Tuning a nanobody against a MoaD/ThiS family protein

An arginine on the face of a helix, next to a glutamate and one turn from a hydrophobic patch, marks the site studied here. The target was a MoaD/ThiS family protein from a Chloroflexota bacterium, and the binder was a nanobody. All structures and effects on binding described below were computed, and none was tested by experiment.

Target sequence: MEAQTMMVNVRLSADMANILGKPRLTVPLEQDATVADLITILREQHPALQQNLNHVVPIISGHHASPTQQLSAGQEVALLRPIAGG

Starting nanobody: QVQLQESGGGLVQPGGSLRLSCAASGSTSGILNRGWYRQVPGKERELVATISNSGRKRFADSARGRFTISRGNAKNTVYLQMNNLKPEDTAVYYCWSLYDSIYFGETWGQGTQVTVSS

The predicted pose of the binder on its target:
Amino acid sequence: MEAQTMMVNVRLSADMANILGKPRLTVPLEQDATVADLITILREQHPALQQNLNHVVPIISGHHASPTQQLSAGQEVALLRPIAGG
Amino acid sequence: QVQLQESGGGLVQPGGSLRLSCAASGSTSGILNRGWYRQVPGKERELVATISNSGRKRFADSARGRFTISRGNAKNTVYLQMNNLKPEDTAVYYCWSLYDSIYFGETWGQGTQVTVSS
């Protein structure tokens, strides 16, 4: 059985959304892909975001997602900037 | 913090092979995906290959079929086996790691020169 592709939705923080000109992406991933895999693929597919992606907090269903957490088809992953006091 | 050190670069004739190594030291418990990028002067770094925590491998189109990536678990070392090298593979090769800290971060090695000369 060949690996199947699943589609995951990404909500970008304002800085990344401005760079790409859109607030959201749909990313094809292999089955069993993790949050870390998503970040790696985004860096590959969108080199202009590489520095922004160095400082993100992934949120799934309102919770901080573990980097090793596996993703499911149709999930939304929000990539937010770390919380700052200002 | 995590430090990465590449080795194995050098001069090789077209069609030849090289094996690059990347040793990680320091606070290695947060290391996630590992990989290799390369950079030709005047151009952006480009992905060559990655390996995930679970061992899933990805390759740039230019590397697929010629390069393999592997991991030595006990030594925190990642390897890039490069076969059938071509002049266009000439670049500085950088080891890369994604890691878990307060937020996602990355770290880079100092780079090792690979030169493929006819």

Numbering runs sequentially along each chain, with no antibody scheme. In the starting model, the binder's CDR3 lay across target Ala36, Ile39, Arg43 and Pro67. CDR1 hydrogen-bonded to target Asp37 and Thr40, and CDR2 formed salt bridges with target Glu30 and Glu44. Each mutant was made from the best design so far, called the parent, and compared with it.

The first mutant combined D100Y, I102S and E106T in CDR3. Asp100 had rested on target Pro67, Ile102 had no steady contact, and Glu106 had a salt bridge to target Arg43 and a hydrogen bond to target Asn54. The mutant far outperformed the start in silico and became the parent. Tyr100 covered target Pro58 as well as Pro67, Ser102 grazed target Val57, and Thr106 stayed against both partners without the salt bridge. The binder's Tyr103 gained a hydrogen bond to target His55. A ring plausibly suits two prolines better than a carboxylate does, though the three changes shared the credit.

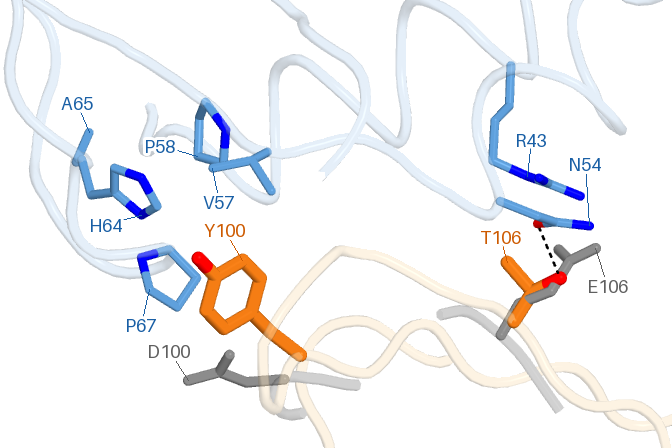
E106T and D100Y, with old side chains in gray, new ones in orange, and target residues including Arg43, Asn54, Pro58 and Pro67 in blue. Dashes in these pictures mark polar contacts in a single prediction; the text follows the consensus of the predictions, so the two can differ.

Y100G removed the ring that lay on those two target prolines. In silico, it underperformed the parent by a wide margin. Glycine hardly reached Pro67, so lost packing was the likely cost, perhaps along with a more flexible loop.

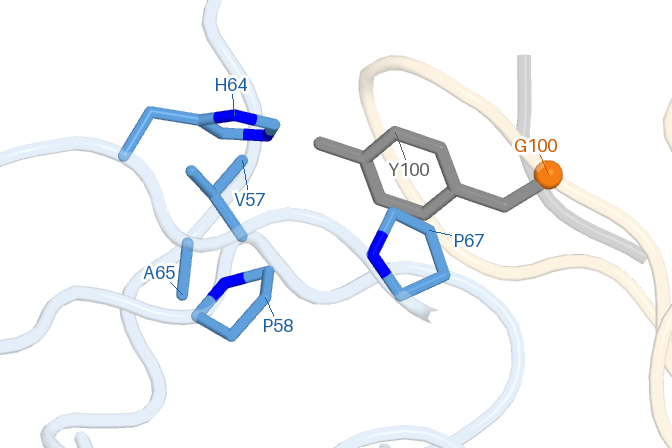
Y100G near target Pro58 and Pro67.

S52G altered a CDR2 serine that only brushed target Asp37. The mutant was on a par with the parent in silico and was not kept. Glycine brushed Asp37 too, suggesting that the hydroxyl added little. The bond from binder Tyr103 to target His55 vanished without evident cost.

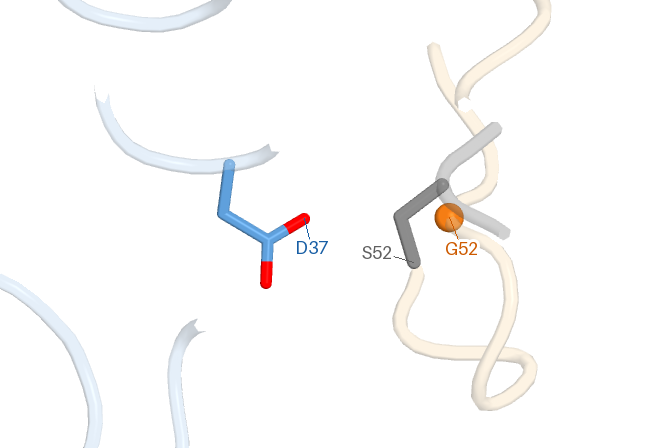
S52G beside target Asp37.

Y103D replaced the CDR3 tyrosine that hydrogen-bonded to target His55 and packed against it and Pro82. This mutant greatly underperformed in silico. Aspartate retained only Pro82, and new bonds from binder Tyr100 to target His64 and from Gly105 to the target Asn54 backbone did not compensate. A short, charged group probably covered this surface poorly.

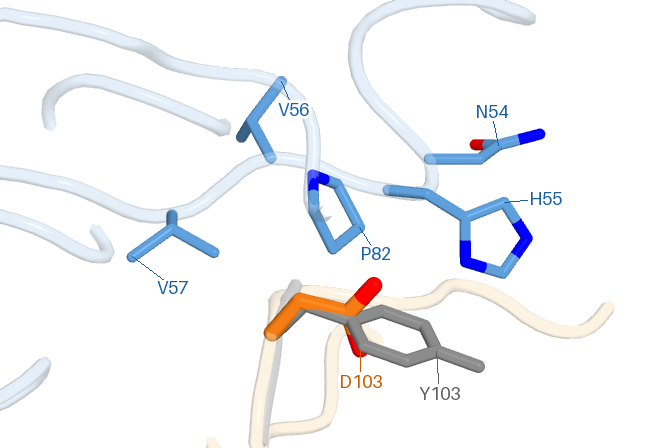
Y103D with target His55, Val57 and Pro82.

L98T changed the CDR3 leucine seated on target Ala36 and Ile39. It underperformed badly in silico, and the model could not place the nanobody reliably. Threonine is shorter, polar and branched near the backbone, so it probably fitted this hydrophobic spot poorly.

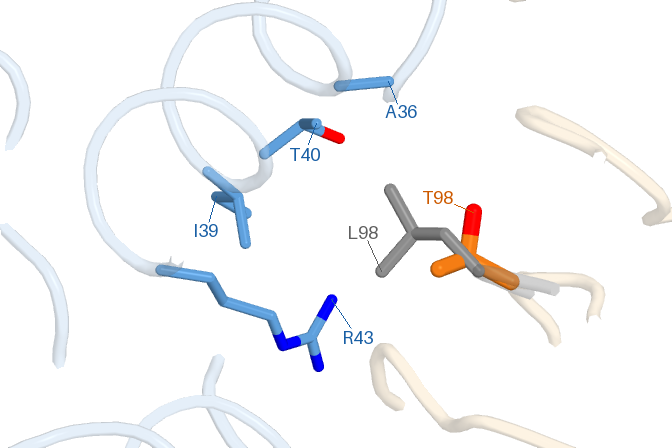
L98T beside target Ala36 and Ile39.

Y100D restored the original aspartate in place of the tyrosine on target Pro58 and Pro67. The reversion heavily underperformed the parent in silico, with no dependable binding arrangement. This pointed to Tyr100 as an important part of the earlier gain.

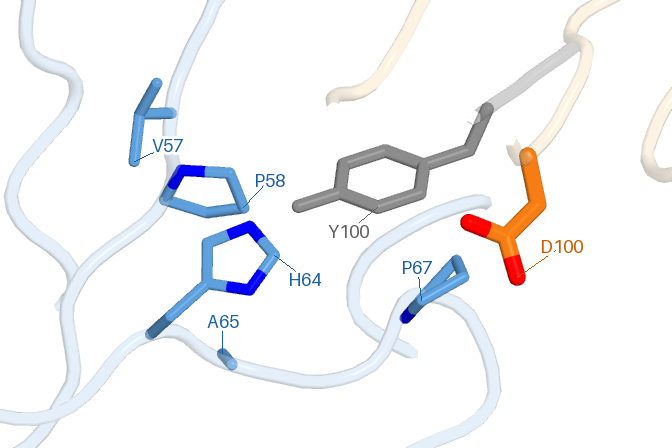
Y100D near target Pro58 and Pro67.

G30S, N53S and G105I came together, one in each CDR. Gly30 had no lasting contact, Asn53 skimmed target Thr68, and Gly105 skimmed target Asn54. The mutant outperformed the parent in silico, and all three changes were carried forward. Neither serine held a contact, while Ile105 lightly touched target Asn54 and His55. The binder's Thr106 traded a hydrogen bond to target Asn54 for one to Arg43. Replacing glycines may have steadied the loops, but the contacts did not single out a cause.

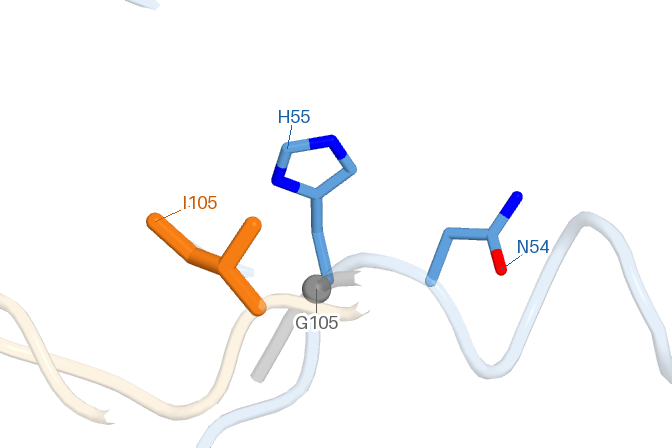
G105I next to target Asn54 and His55.

The next mutant carried R56Y, F104R and I105L. Arg56 in CDR2 had formed salt bridges with target Glu30 and Asp37, and Ile105 had made only light contact. Phe104 had packed against target Val35, Ala36, Ile39, Pro58 and Pro67, its backbone hydrogen-bonded to that of Val56. The combination severely underperformed in silico, and its placement was uncertain. Removing a charge from an acidic patch and putting one into a hydrophobic hollow could each have hurt.

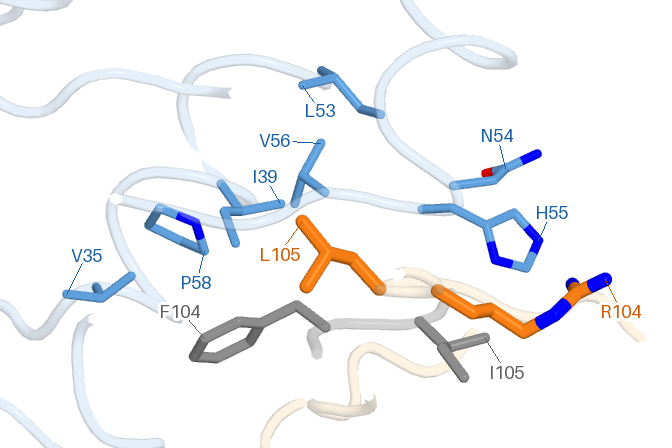
F104R and I105L laid onto the parent's pose, with target Ile39, His55, Val56 and Pro58.

R58I, Y103A and F104L replaced three large side chains. Arg58 had packed on target Ile41 and paired with target Glu44, Tyr103 had covered target His55, Val57 and Pro82, and Phe104 had filled the hollow. The mutant underperformed in silico. Ile58 kept Ile41 but lost the salt bridge, and Ala103 made only glancing contacts. Leu104 held the backbone bond and both prolines but no longer packed on the helix. Any of these losses could have contributed.

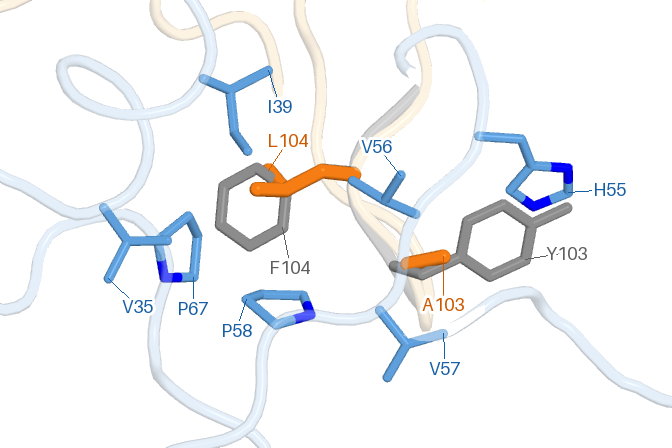
F104L and Y103A with target Ile39, His55, Val57, Pro58 and Pro67.

R56L changed only the arginine that bridged target Glu30 and Asp37. In silico, this mutant underperformed the parent. Leucine scarcely touched either carboxylate, which suggested that the site rewards a long, positively charged side chain.

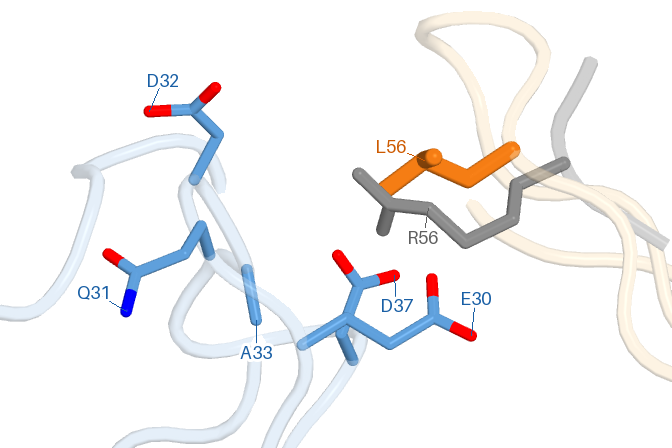
R56L near target Glu30 and Asp37.

N33L, L98M and F104N followed. Asn33 in CDR1 had hydrogen-bonded to target Asp37 and Thr40, while Leu98 and Phe104 had both packed on target Ala36 and Ile39. The mutant underperformed by a large margin in silico, and no trustworthy complex emerged. A nonpolar group at a polar site and a polar group in the hollow were both plausible culprits, so methionine could not be judged separately.

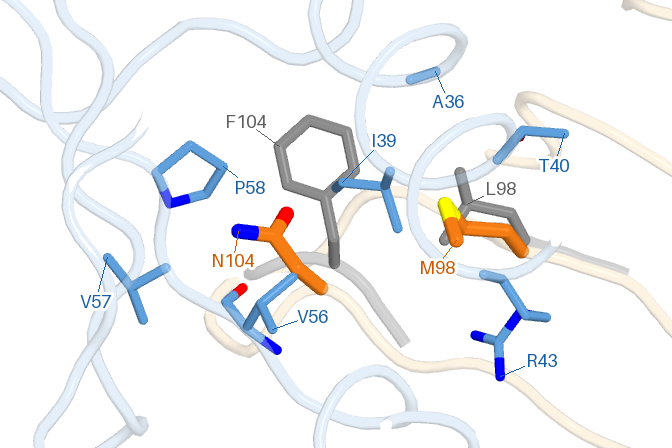
F104N and L98M laid onto the parent's pose, with target Ala36, Ile39 and Pro58.

Another mutant joined N33E, L98A and Y100P, affecting the bonds to target Asp37 and Thr40, the packing on Ala36 and Ile39, and the contact with Pro67, respectively. It greatly underperformed in silico and found no convincing position. Glu33 might have repelled Asp37, while alanine and proline offered less surface for packing.

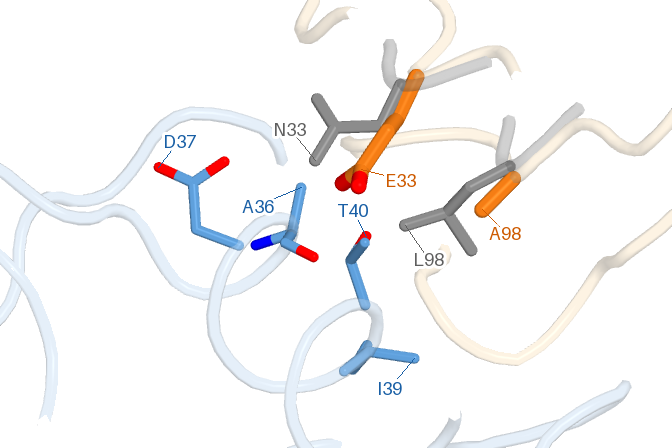
N33E and L98A laid onto the parent's pose, with target Ala36, Asp37, Ile39 and Thr40.

L32I, Y100K and F104L altered three residues that touched target Pro67, with Leu32 also on Ala36 and Phe104 in the hollow. The mutant roughly matched the parent in silico and was not adopted. Ile32 preserved both contacts, Lys100 still lay on Pro67, and Leu104 kept target Ile39, both prolines and the backbone bond. Lysine's long carbon chain may have stood in for the ring. Apparently neither 100 nor 104 had to be aromatic, at least in this combination.

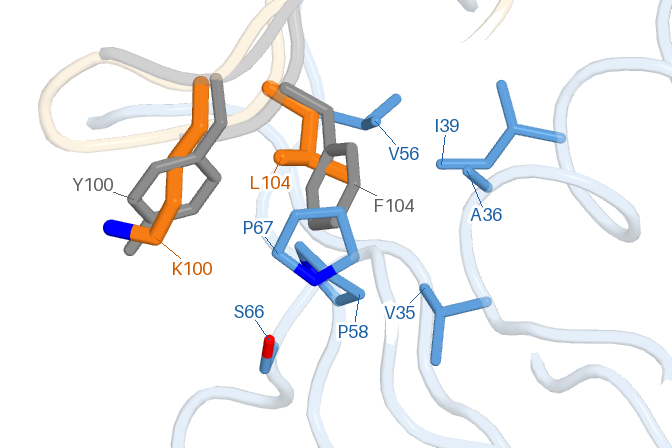
F104L and Y100K with target Ile39, Val56, Pro58 and Pro67.

Y100D, I105G and T106E returned three positions to their starting residues. Tyr100 had rested on target Pro67, Ile105 had grazed target Asn54 and His55, and Thr106 had hydrogen-bonded to target Arg43 and, backbone to backbone, to Asn54. The mutant strongly underperformed in silico. Glu106 recovered the Arg43 salt bridge but lacked the backbone bond, Gly105 just reached His55, and Asp100 still touched Pro67. Aspartate at 100 was the likeliest burden, given its effect alone.

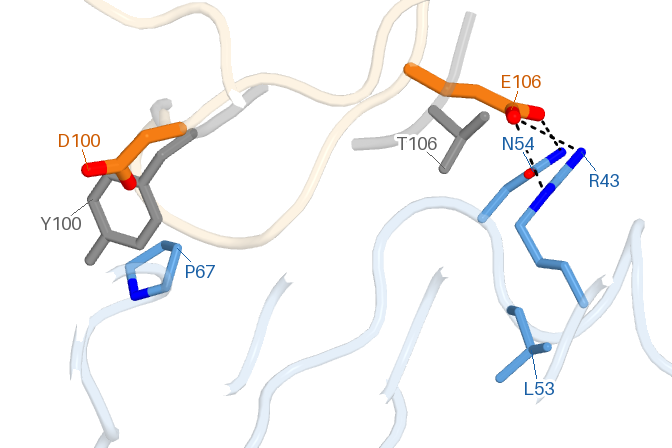
T106E and Y100D with target Arg43, Asn54 and Pro67.

R56V, L98P and Y100L replaced the partners of the target's acidic pair, its Ala36 and Ile39, and its Pro67, respectively. In silico, the mutant underperformed drastically, leaving its orientation unresolved. Valine could form no salt bridges, and proline may have distorted CDR3. The effect of Leu100 remained unknown.

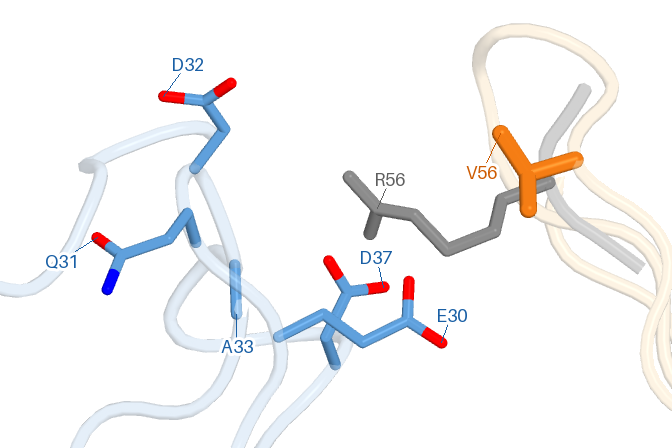
R56V laid onto the parent's pose, near target Glu30 and Asp37.

S52D, L98A and F104Y changed the serine near target Asp37 and the two hydrophobic residues on target Ala36 and Ile39. The mutant underperformed in silico. Asp52 sat close to the like charge of Asp37, and binder Arg56 lost its bridge to target Glu30. Ala98 made no steady contact, while Tyr104 kept Ala36, Ile39 and the backbone bond but left both prolines. Repulsion and thinner packing probably outweighed a few contacts gained elsewhere.

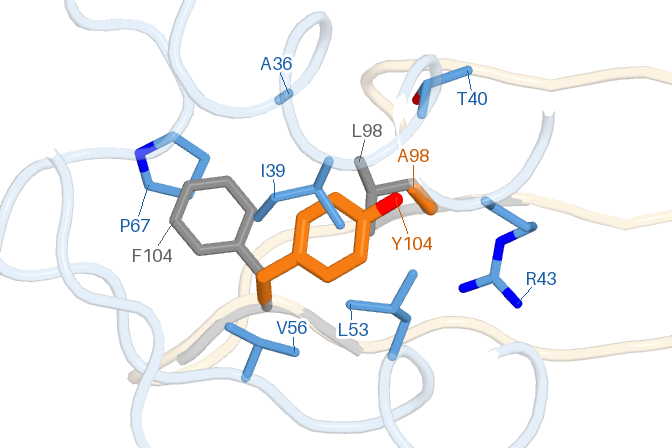
F104Y and L98A with target Ala36, Ile39, Val56 and Pro67.

R34M changed a CDR1 arginine that had no stable contact with the target. The mutant outperformed the parent in silico and took its place. Methionine made no stable contact either, and binder Leu32 slipped off target Pro67. The contacts did not explain the gain, which may have arisen within the nanobody itself.

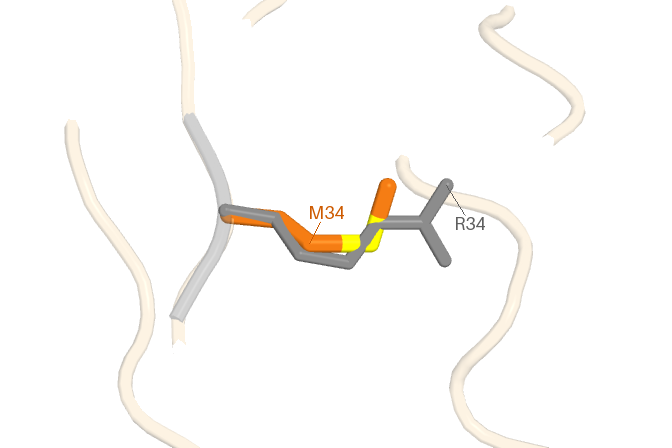
R34M, with no target residue close enough to be drawn.

R56Y, F104P and I105L were then combined. Arg56 had held target Glu30, Asp37 and the Gln31 backbone, Phe104 had occupied the hollow, and Ile105 had packed on target His55. This mutant far underperformed the parent in silico, without a credible bound arrangement. Tyrosine lacks arginine's charge and proline lacks a backbone NH, so both the salt bridges and the pairing with target Val56 were probably compromised.

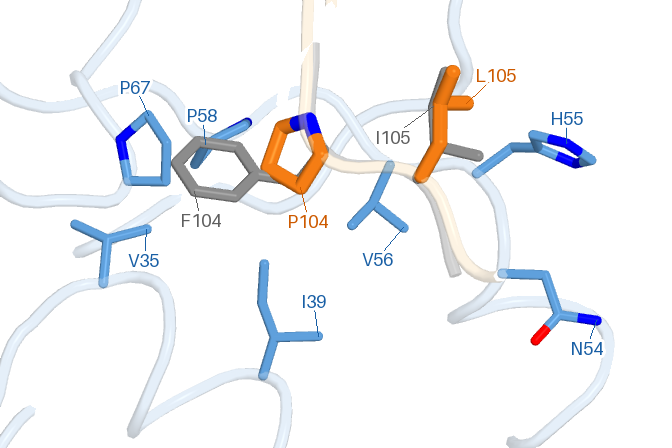
F104P and I105L laid onto the parent's pose, with target Ile39, His55, Val56 and Pro58.

The best design overall was the R34M mutant, which also carried G30S, N53S, D100Y, I102S, G105I and E106T. It far outperformed the starting nanobody in silico, and its interface was predicted with confidence.

Final nanobody: QVQLQESGGGLVQPGGSLRLSCAASGSTSSILNMGWYRQVPGKERELVATISSSGRKRFADSARGRFTISRGNAKNTVYLQMNNLKPEDTAVYYCWSLYYSSYFITTWGQGTQVTVSS

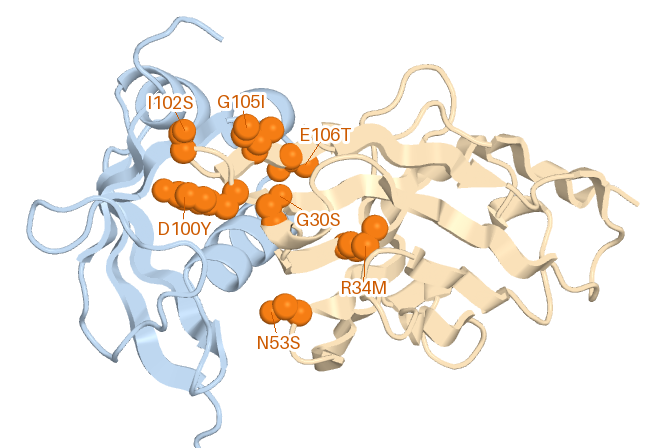
The final complex, with the target in pale blue, the binder in pale orange, and side chains that differ from the start as orange spheres.

For this target, the predictions favored a hydrophobic CDR3 with polar contacts around it. Leucine at binder position 98 suited target Ala36 and Ile39. Phenylalanine at 104, or possibly leucine, suited the adjoining hollow while pairing its backbone with target Val56. Position 100 preferred a large side chain over target Pro67, with tyrosine best supported and lysine tolerated in one combination, and Tyr103 covered target His55, Val57 and Pro82. Around this core, arginine was favored at 56 for target Glu30 and Asp37, and Met34 helped without any steady contact. The best design also had Asn33 on target Asp37 and Thr40, Arg58 on target Glu44, and Thr106 on target Arg43 and Asn54, though none was tested alone.

The predictions argued against aspartate at 100 or 103, glycine at 100, threonine at 98 and loss of the charge at 56. With less certainty, since these came in combinations, they also disfavored acidic residues facing target Asp37, proline at 98, 100 or 104, and charged or small polar side chains at 104.